# A nanobody at the helical face of a bacterial HEAT repeat protein

The starting design was a 118-residue nanobody (VHH) set against the helices of a bacterial HEAT repeat-containing protein. All structures and outcomes were computed rather than measured, so every effect on binding is a prediction.

Target sequence, possibly a single domain of the protein: MKMSEDAADNVRLAFVWACENIATNAPEIFCERLDLFYRLMQDKSERVRREAPEMFRVMGKRKPEYVLPYLEKLQRFAAHDSNPVVRIHSAGAIRITKKALEVNGHAADN

Starting binder sequence: QVQLQESGGGLVQAGGSLRLSCAASGTTLSRYYTGWYRQAPGKEREFVATISGKGATKYADSVKGRFTISRDNAKNTVYLQMNSLKPEDTAVYYCAVIRLRGSLIQYWGQGTQVTVSS

Here is the predicted structure of the unmutated complex.
Amino acid sequence: MKMSEDAADNVRLAFVWACENIATNAPEIFCERLDLFYRLMQDKSERVRREAPEMFRVMGKRKPEYVLPYLEKLQRFAAHDSNPVVRIHSAGAIRITKKALEVNGHAADN
Amino acid sequence: QVQLQESGGGLVQAGGSLRLSCAASGTTLSRYYTGWYRQAPGKEREFVATISGKGATKYADSVKGRFTISRDNAKNTVYLQMNSLKPEDTAVYYCAVIRLRGSLIQYWGQGTQVTVSS
């Protein structure tokens, strides 16, 4: 049974936390698996949904190009999710990803 | 209004090459972060390659050494040269232009299909 699909929300939450810690030092492991964390943003558990966008913040800092396809989805969560922590964490992921893109290339068209 | 038109996709045997083009109107590509992304069936869109306005390039690990992004400023066109193609490269390829000033805004093309047969 995969931890990301476990019925117990404590196990799924622990999975997200472990992935965040690993991604801080080895983000390449998750570059092509961000779909897992997008699914966890839609999890039944509020505790899991509140934490899942933090994975996008961690990945957005180091691998912003991989996060770009998810930014429109994150913008919808940041603007419209009923949970204020989901809104704050999603907005943070967007902001960090944008800052990292600015560092990686032409920052402004101004 | 920004318009992006991809072309150059098609069917190719493994080991072969294709060059994708993305012609832009309504914006100047050299002022923006631009790139190529791809979407295989049942998967989310994923990063392939980007080029900054000053010409700095980045590549996904899965394509490094095989793919090259470039830009022709006079034609306002970005290219993706894809060599040593593998069946795993089969996907719809999208051109993207990212405007970072103010709110983050993303413009995407319609996509072009690349199919690599074994």

Numbering is sequential along each chain and follows no antibody scheme. The binder's framework residues Tyr37, Arg45, Phe47 and Ala60 covered a patch formed by target Glu65, Tyr66, Leu68 and Pro69, while binder Glu44 made a salt bridge with target Lys73. Target Glu65 also took a hydrogen bond from CDR1 Tyr33 and a salt bridge from CDR2 Lys58. Binder Ser52 rested on target Gly105 near the end of a helix. In CDR3, Ile98, Leu100 and Leu104 lay across target Leu68, Leu71, Lys98 and Leu101.

Each trial made edits to the best binder so far, called the template.

## CDR3 and CDR2 against the target helices

In trial 1, I98R and Q106L yielded a much looser predicted binder than the starting design. Binder Ile98 had rested on target Leu68, while Gln106 had only grazed the target. The variant could not be placed reliably, but putting a charged arginine against a leucine was a plausible cost.

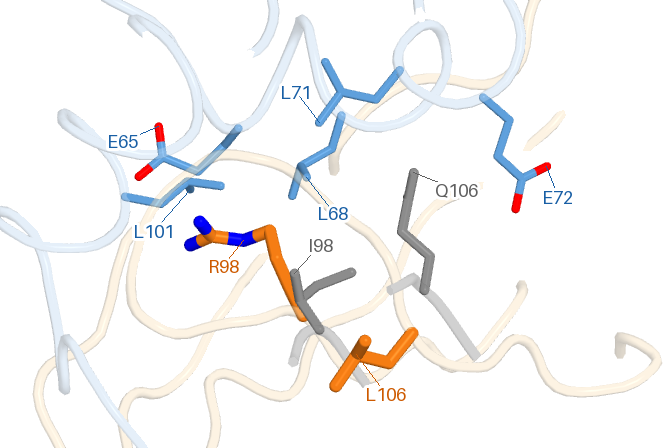
Q106L and I98R, overlaid on the earlier pose near target Leu68, Leu71 and Glu72, with old side chains gray, new ones orange and target residues blue. Dashes in these pictures mark polar contacts in a single prediction; a bond that most other predictions lack is treated as absent in the text.

Once S52I and G102Y were made in trial 2, the binder was predicted to grip about as tightly as the template, which was retained. Binder residue 52 exchanged target Gly105 for Asn104 and Ala108. Binder residues 100 and 102 lost their backbone hydrogen bonds to target Lys98, and the new tyrosine found no lasting partner. The new packing may have offset these losses.

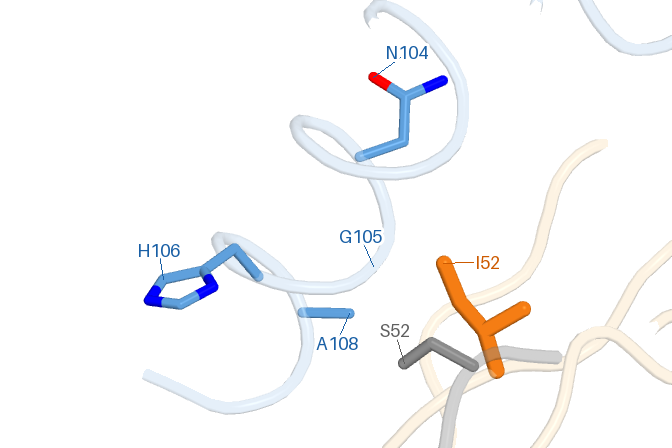
S52I beside target Asn104, Gly105 and Ala108.

In trial 3, S52T and R101T left the modelled hold tighter, and both edits entered the template. Binder Thr52 stayed on target Gly105, Thr101 gave up the arginine's contact with target Asn110, and binder Gln106 settled against target Leu71. These modest changes did not clearly explain the gain.

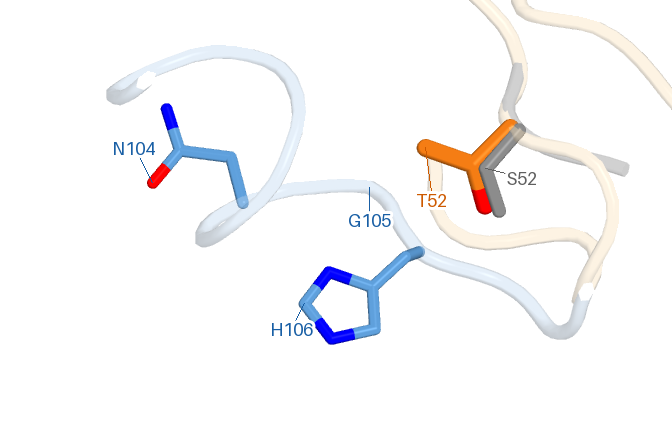
S52T beside target Asn104, Gly105 and His106.

Taken together, T50A and L104D in trial 4 appeared to disfavor predicted binding strongly. Binder Thr50 had only brushed target Glu65, whereas Leu104 had nestled among target Leu68, Leu71 and Lys98. No dependable pose emerged. Aspartate is costly to remove from water and probably suited this largely nonpolar site poorly, despite the nearby lysine.

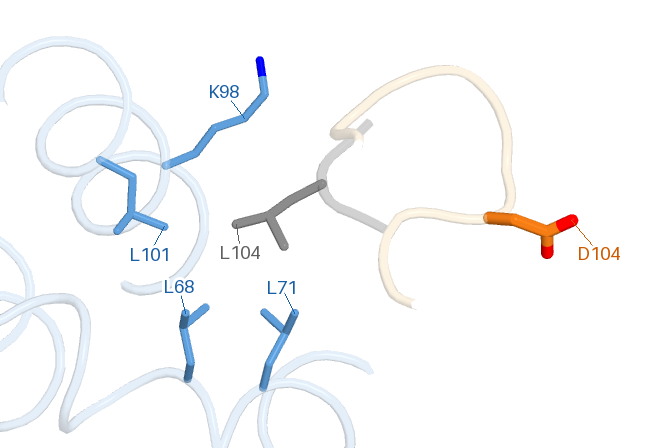
L104D, overlaid on the earlier pose among target Leu68, Leu71, Lys98 and Leu101.

## Around target Glu65 and Leu68

With Y33L and I105R in trial 5, the binder was expected to bind as before, and the template stood. Binder Leu33 lost the tyrosine's hydrogen bond to target Glu65 and scarcely reached target Leu101, while binder residue 105 remained without a stable contact. Binder Ala56 gained target Ala108, and binder Gln106 left target Leu71. The tyrosine's hydrogen bond therefore seemed dispensable.

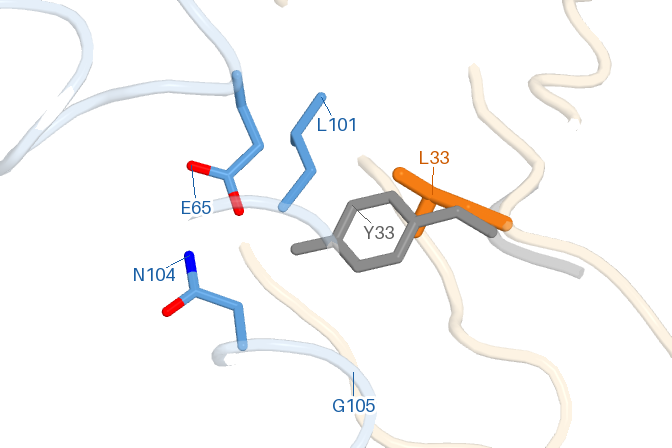
Y33L near target Glu65, Leu101 and Gly105.

In trial 6, Y33F, T52S and K58A yielded a far looser predicted binder. The edits removed both the hydroxyl of binder Tyr33 and the charge of Lys58, which had each engaged target Glu65, and trimmed the side chain on target Gly105. The variant's placement was uncertain, but leaving the glutamate without these polar partners was a likely cause.

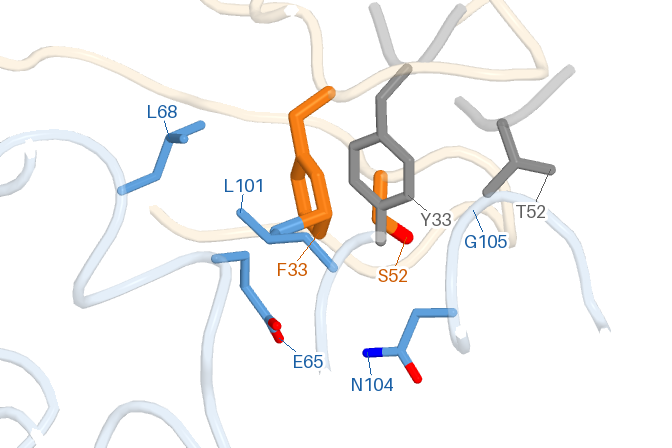
Y33F and T52S with target Glu65, Leu101 and Gly105.

Once G53Y and I98F were made in trial 7, the computed grip roughly matched the template's, and neither edit was kept. Binder Phe98 still lay on target Leu68, while Tyr53 made no persistent contact where glycine had skimmed target Ala107. The pose shifted, moving the hydrogen bond of binder Tyr33 from target Glu65 to the backbone of target Leu101 and bringing binder Glu44 against the like-charged target Asp35. An aromatic ring at binder position 98 thus seemed tolerable.

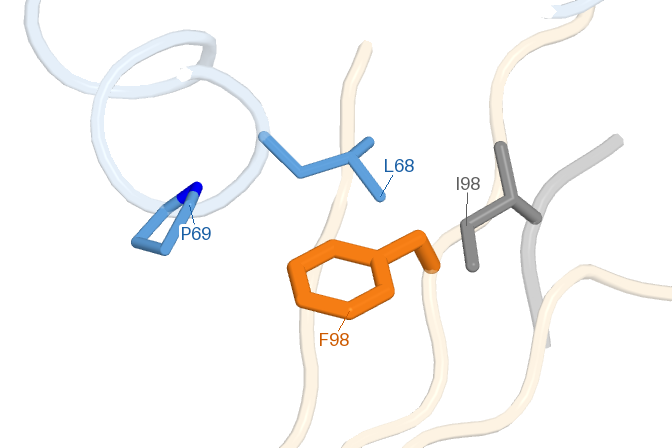
I98F beside target Leu68 and Pro69.

In trial 8, T50K, G53V and Q106W left the predicted hold looser. In a shifted pose, binder Lys50 formed a salt bridge with target Glu65, Val53 made a backbone hydrogen bond with target Gly105, and Trp106 added target Lys98 to the glutamine's contacts. However, binder Tyr33 lost target Glu65, and binder Asp61 lost its backbone hydrogen bond to target Tyr66. The new contacts apparently did not repay the rearrangement.

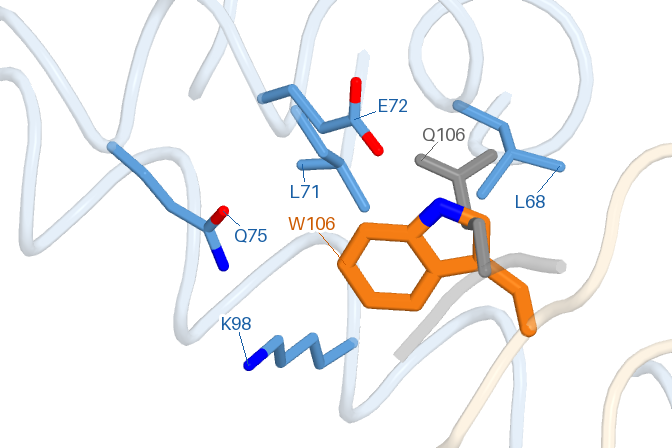
Q106W among target Leu68, Leu71 and Lys98.

As a pair, T50I and G53D in trial 9 appeared to disfavor modelled binding sharply. Binder Thr50 and Gly53 had made only glancing contact with target Glu65 and Ala107, and the variant had no reliable pose. Those slight contacts did not explain the loss, although crowding near the glutamate or strain in CDR2 was possible.

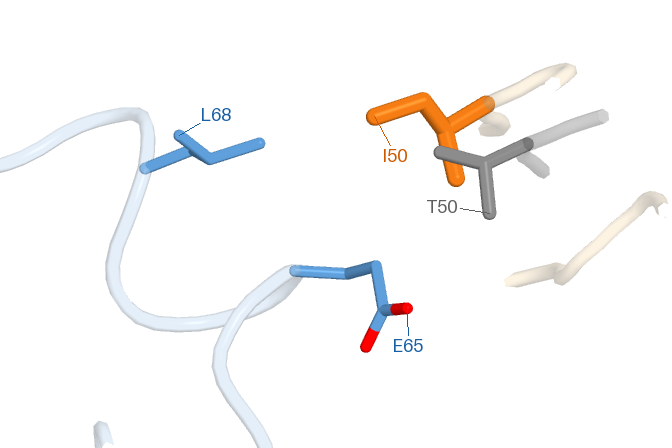
T50I near target Glu65 and Leu68.

## The target's C-terminal segment and neighboring leucines

With Y32N, Y33L and T52S in trial 10, the binder was predicted to bind more tightly and became the template. Binder residue 32 had no stable contact before or after, and Leu33 kept only target Gly105. Binder Ser52 gained a hydrogen bond to the backbone of target Ala107, while binder Lys54, Ala56 and Lys58 met target Ala108, Ala107 and Asn104, respectively. Closer CDR2 packing may have outweighed CDR3's lost contacts, from Leu100 to target Lys98 and from Gln106 to target Leu71. Both Y33L and T52S had appeared earlier without a gain, suggesting that context mattered.

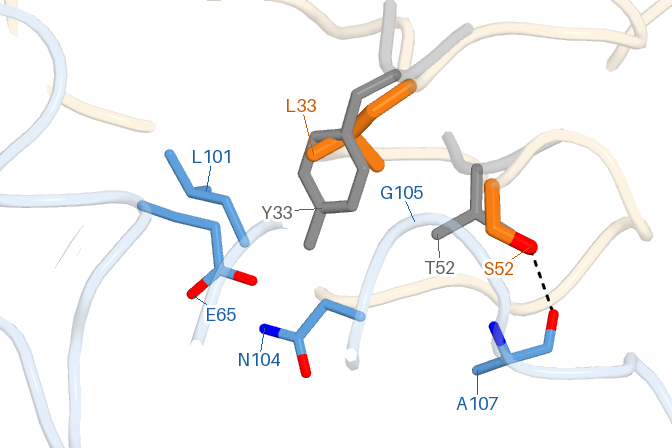
Y33L and T52S near target Glu65, Gly105 and Ala107.

In trial 11, L33N and G55D yielded a much looser computed binder. Binder Asn33 hardly reached target Gly105, where leucine had packed, and Asp55 found no partner. Binder Ser52 and Ala56 lost their hold on target Gly105 and Ala107, although binder Lys54 gained target Asp109. The replaced glycine had lain near that aspartate, so charge repulsion may have compounded the lost packing.

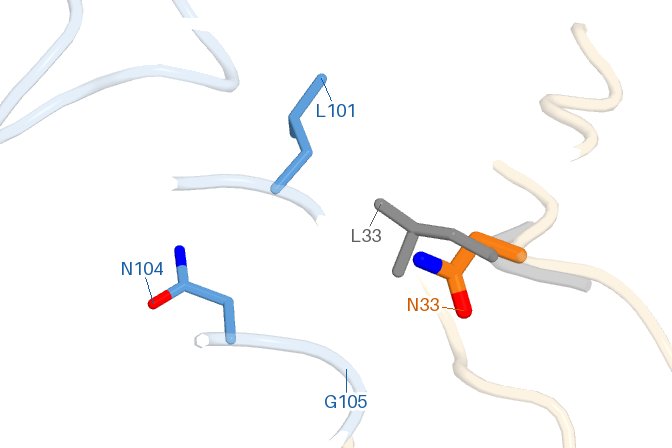
L33N near target Leu101, Asn104 and Gly105.

Once K58A and Q106F were made in trial 12, the predicted grip was far looser than the template's. Binder Lys58 had lain against target Glu65 and Asn104, and Gln106 against target Leu68. The variant could not be positioned with confidence. Loss of the lysine, shared with trial 6, was a reasonable suspect.

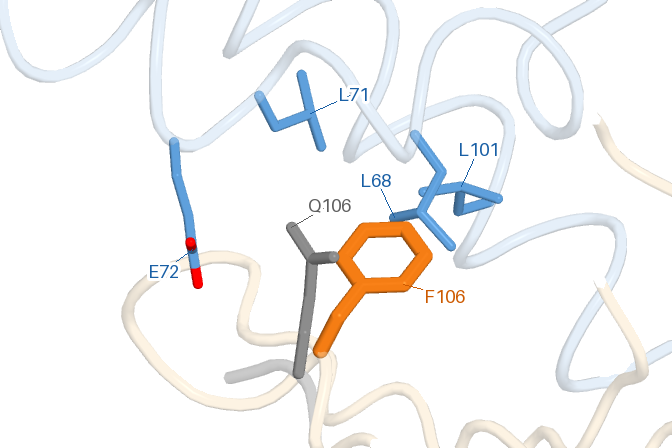
Q106F, overlaid on the earlier pose near target Leu68, Leu71 and Glu72.

In trial 13, S52L and Q106F left the modelled hold much looser. The binder took a different pose, with Leu52 on target His106 and Phe106 on target Leu71 and Glu72 instead of Leu68. Leucine could not reproduce the serine's hydrogen bond to target Ala107, but either edit might have driven the move.

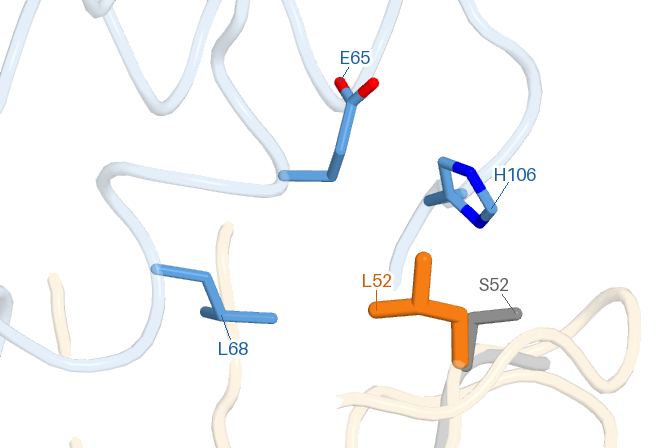
S52L near target Glu65, Leu68 and His106, with the old binder overlaid on the new pose.

Taken together, L33P, K54A and S103L in trial 14 appeared to disfavor predicted binding heavily. Binder Leu33 and Lys54 had rested on target Gly105 and Ala108, and Ser103 had just reached target Lys98. No trustworthy pose resulted. Proline may have distorted the backbone beside CDR1, while alanine offered less surface for packing.

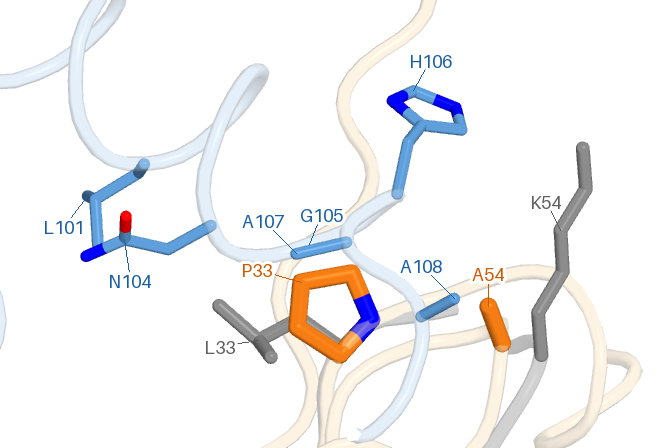
K54A and L33P near target Leu101, Gly105 and Ala108.

With S52D and L104F in trial 15, the binder was expected to bind more loosely. Binder Phe104 kept target Leu71 and Lys98 and added Leu101. Binder Asp52, however, traded target Gly105 and Ala107 for His106, and binder Leu33, Ala56 and Lys58 also lost packing. Disruption around CDR2 seemed the likelier cost.

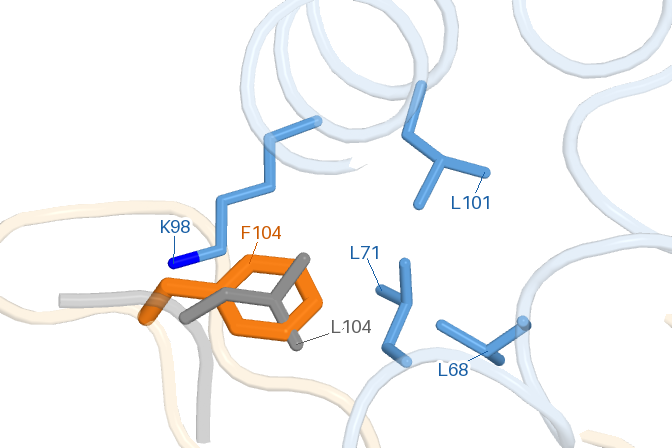
L104F among target Leu68, Leu71, Lys98 and Leu101.

In trial 16, K54I and L104S yielded a far looser predicted binder. Binder Ile54 preserved the contact with target Ala108, but Ser104 lost target Leu71 and Lys98. CDR2 also shed contacts with target Ala107 and Asn104, while binder Trp108 gained target Leu68. As in trial 4, the result suggested that binder position 104 needed nonpolar bulk.

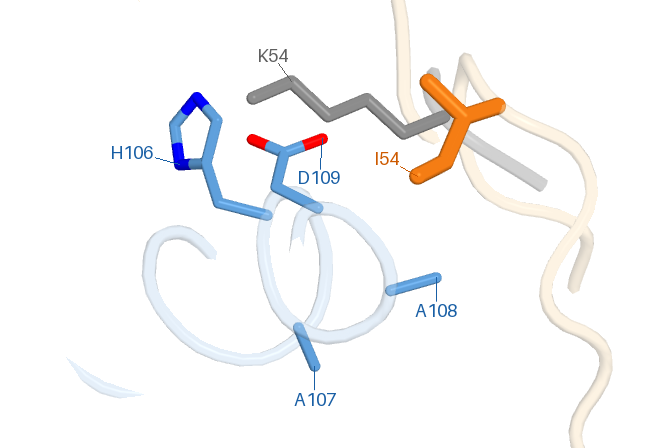
K54I beside target Ala107, Ala108 and Asp109.

Once I98L and R99K were made in trial 17, the binder was predicted to grip more tightly, and both edits were carried forward. Binder Leu98 reached target Leu101 as well as Leu68, whereas binder residue 99 still had no stable contact. Binder Leu100 moved from target Leu101 to Gly105 and His106, and the backbone of binder Thr101 hydrogen-bonded to target Glu102. Binder Gly102 lost its bond to target Lys98, and binder Lys58 left target Asn104. Leucine branches farther from the backbone than isoleucine, which may have let CDR3 settle better.

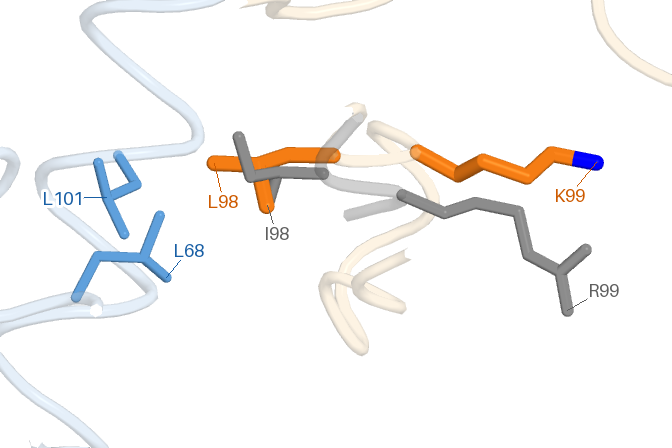
I98L and R99K with target Leu68 and Leu101.

In trial 18, S52L and A56H left the computed hold far looser. Binder Ser52 and Ala56 had both engaged target Ala107, by a hydrogen bond and by packing, respectively. The variant's pose was unresolved, but larger side chains probably crowded this close approach.

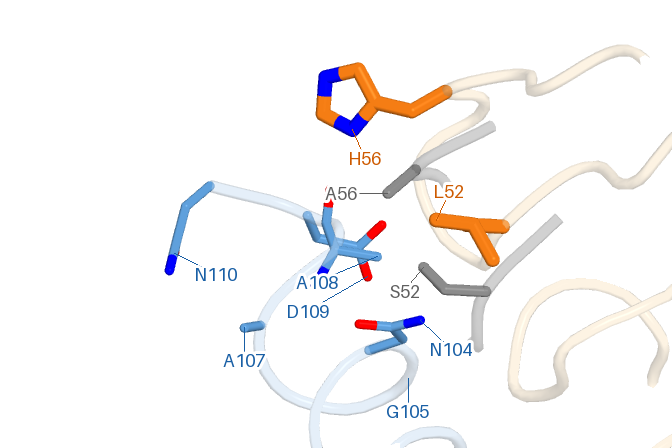
S52L and A56H near target Gly105, Ala107 and Ala108.

In combination, K58A and L98I in trial 19 appeared to disfavor predicted binding strongly. Binder Ala58 lost the salt bridge to target Glu65, and Ile98 retained only target Leu68. CDR3 regained some earlier contacts, but binder Leu33, Ser52 and Gly53 lost interactions with target Gly105 or Ala107. Both edits plausibly contributed.

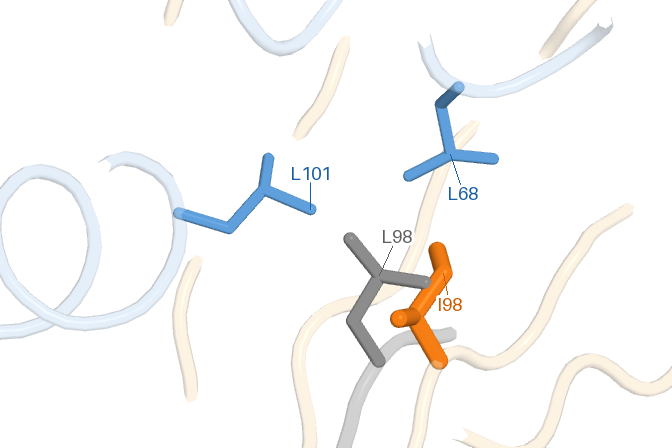
L98I beside target Leu68 and Leu101.

## The interface as a whole

The best design came from trial 17 and was predicted to bind far better than the start, with a confidently modelled interface. It carried Y32N, Y33L, I98L, R99K and R101T, with binder position 52 returned to serine.

Final binder sequence: QVQLQESGGGLVQAGGSLRLSCAASGTTLSRNLTGWYRQAPGKEREFVATISGKGATKYADSVKGRFTISRDNAKNTVYLQMNSLKPEDTAVYYCAVLKLTGSLIQYWGQGTQVTVSS

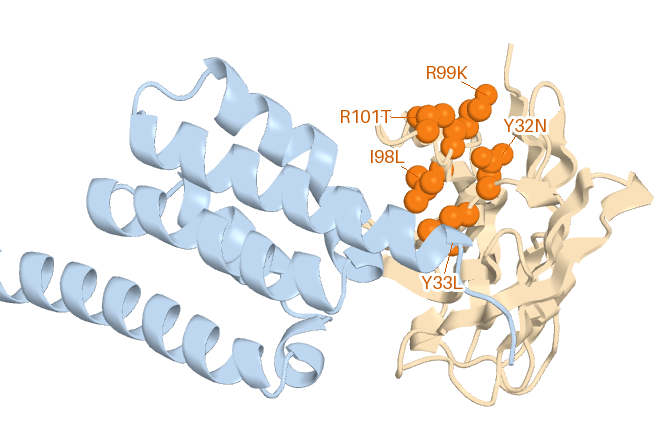
The final complex, with the target pale blue, the binder pale orange and side chains that differ from the start as orange spheres.

Because no edit was tested alone, the preferences at individual positions remained inferences. The binder's framework, including Tyr37, Glu44 and Phe47, held the target surface from Glu65 to Lys73 and was never varied. On that base, the predictions favored leucines at binder positions 98 and 104, against target Leu68, Leu101 and Lys98, and a lysine at binder position 58 to pair with target Glu65. They also favored a compact CDR2, with Ser52, Gly53 and Ala56 close to target Gly105 and Ala107. Threonine also served at binder position 52 in an earlier template, where isoleucine was tolerated, and either leucine or tyrosine served at position 33.

The predictions disfavored binders with arginine at 98, small polar or acidic residues at 104, alanine at 58, leucine or aspartate at 52, or asparagine or proline at 33. Variants that added aspartate elsewhere in CDR2 or replaced binder Thr50 or Gln106 also fared worse, even when they made new contacts.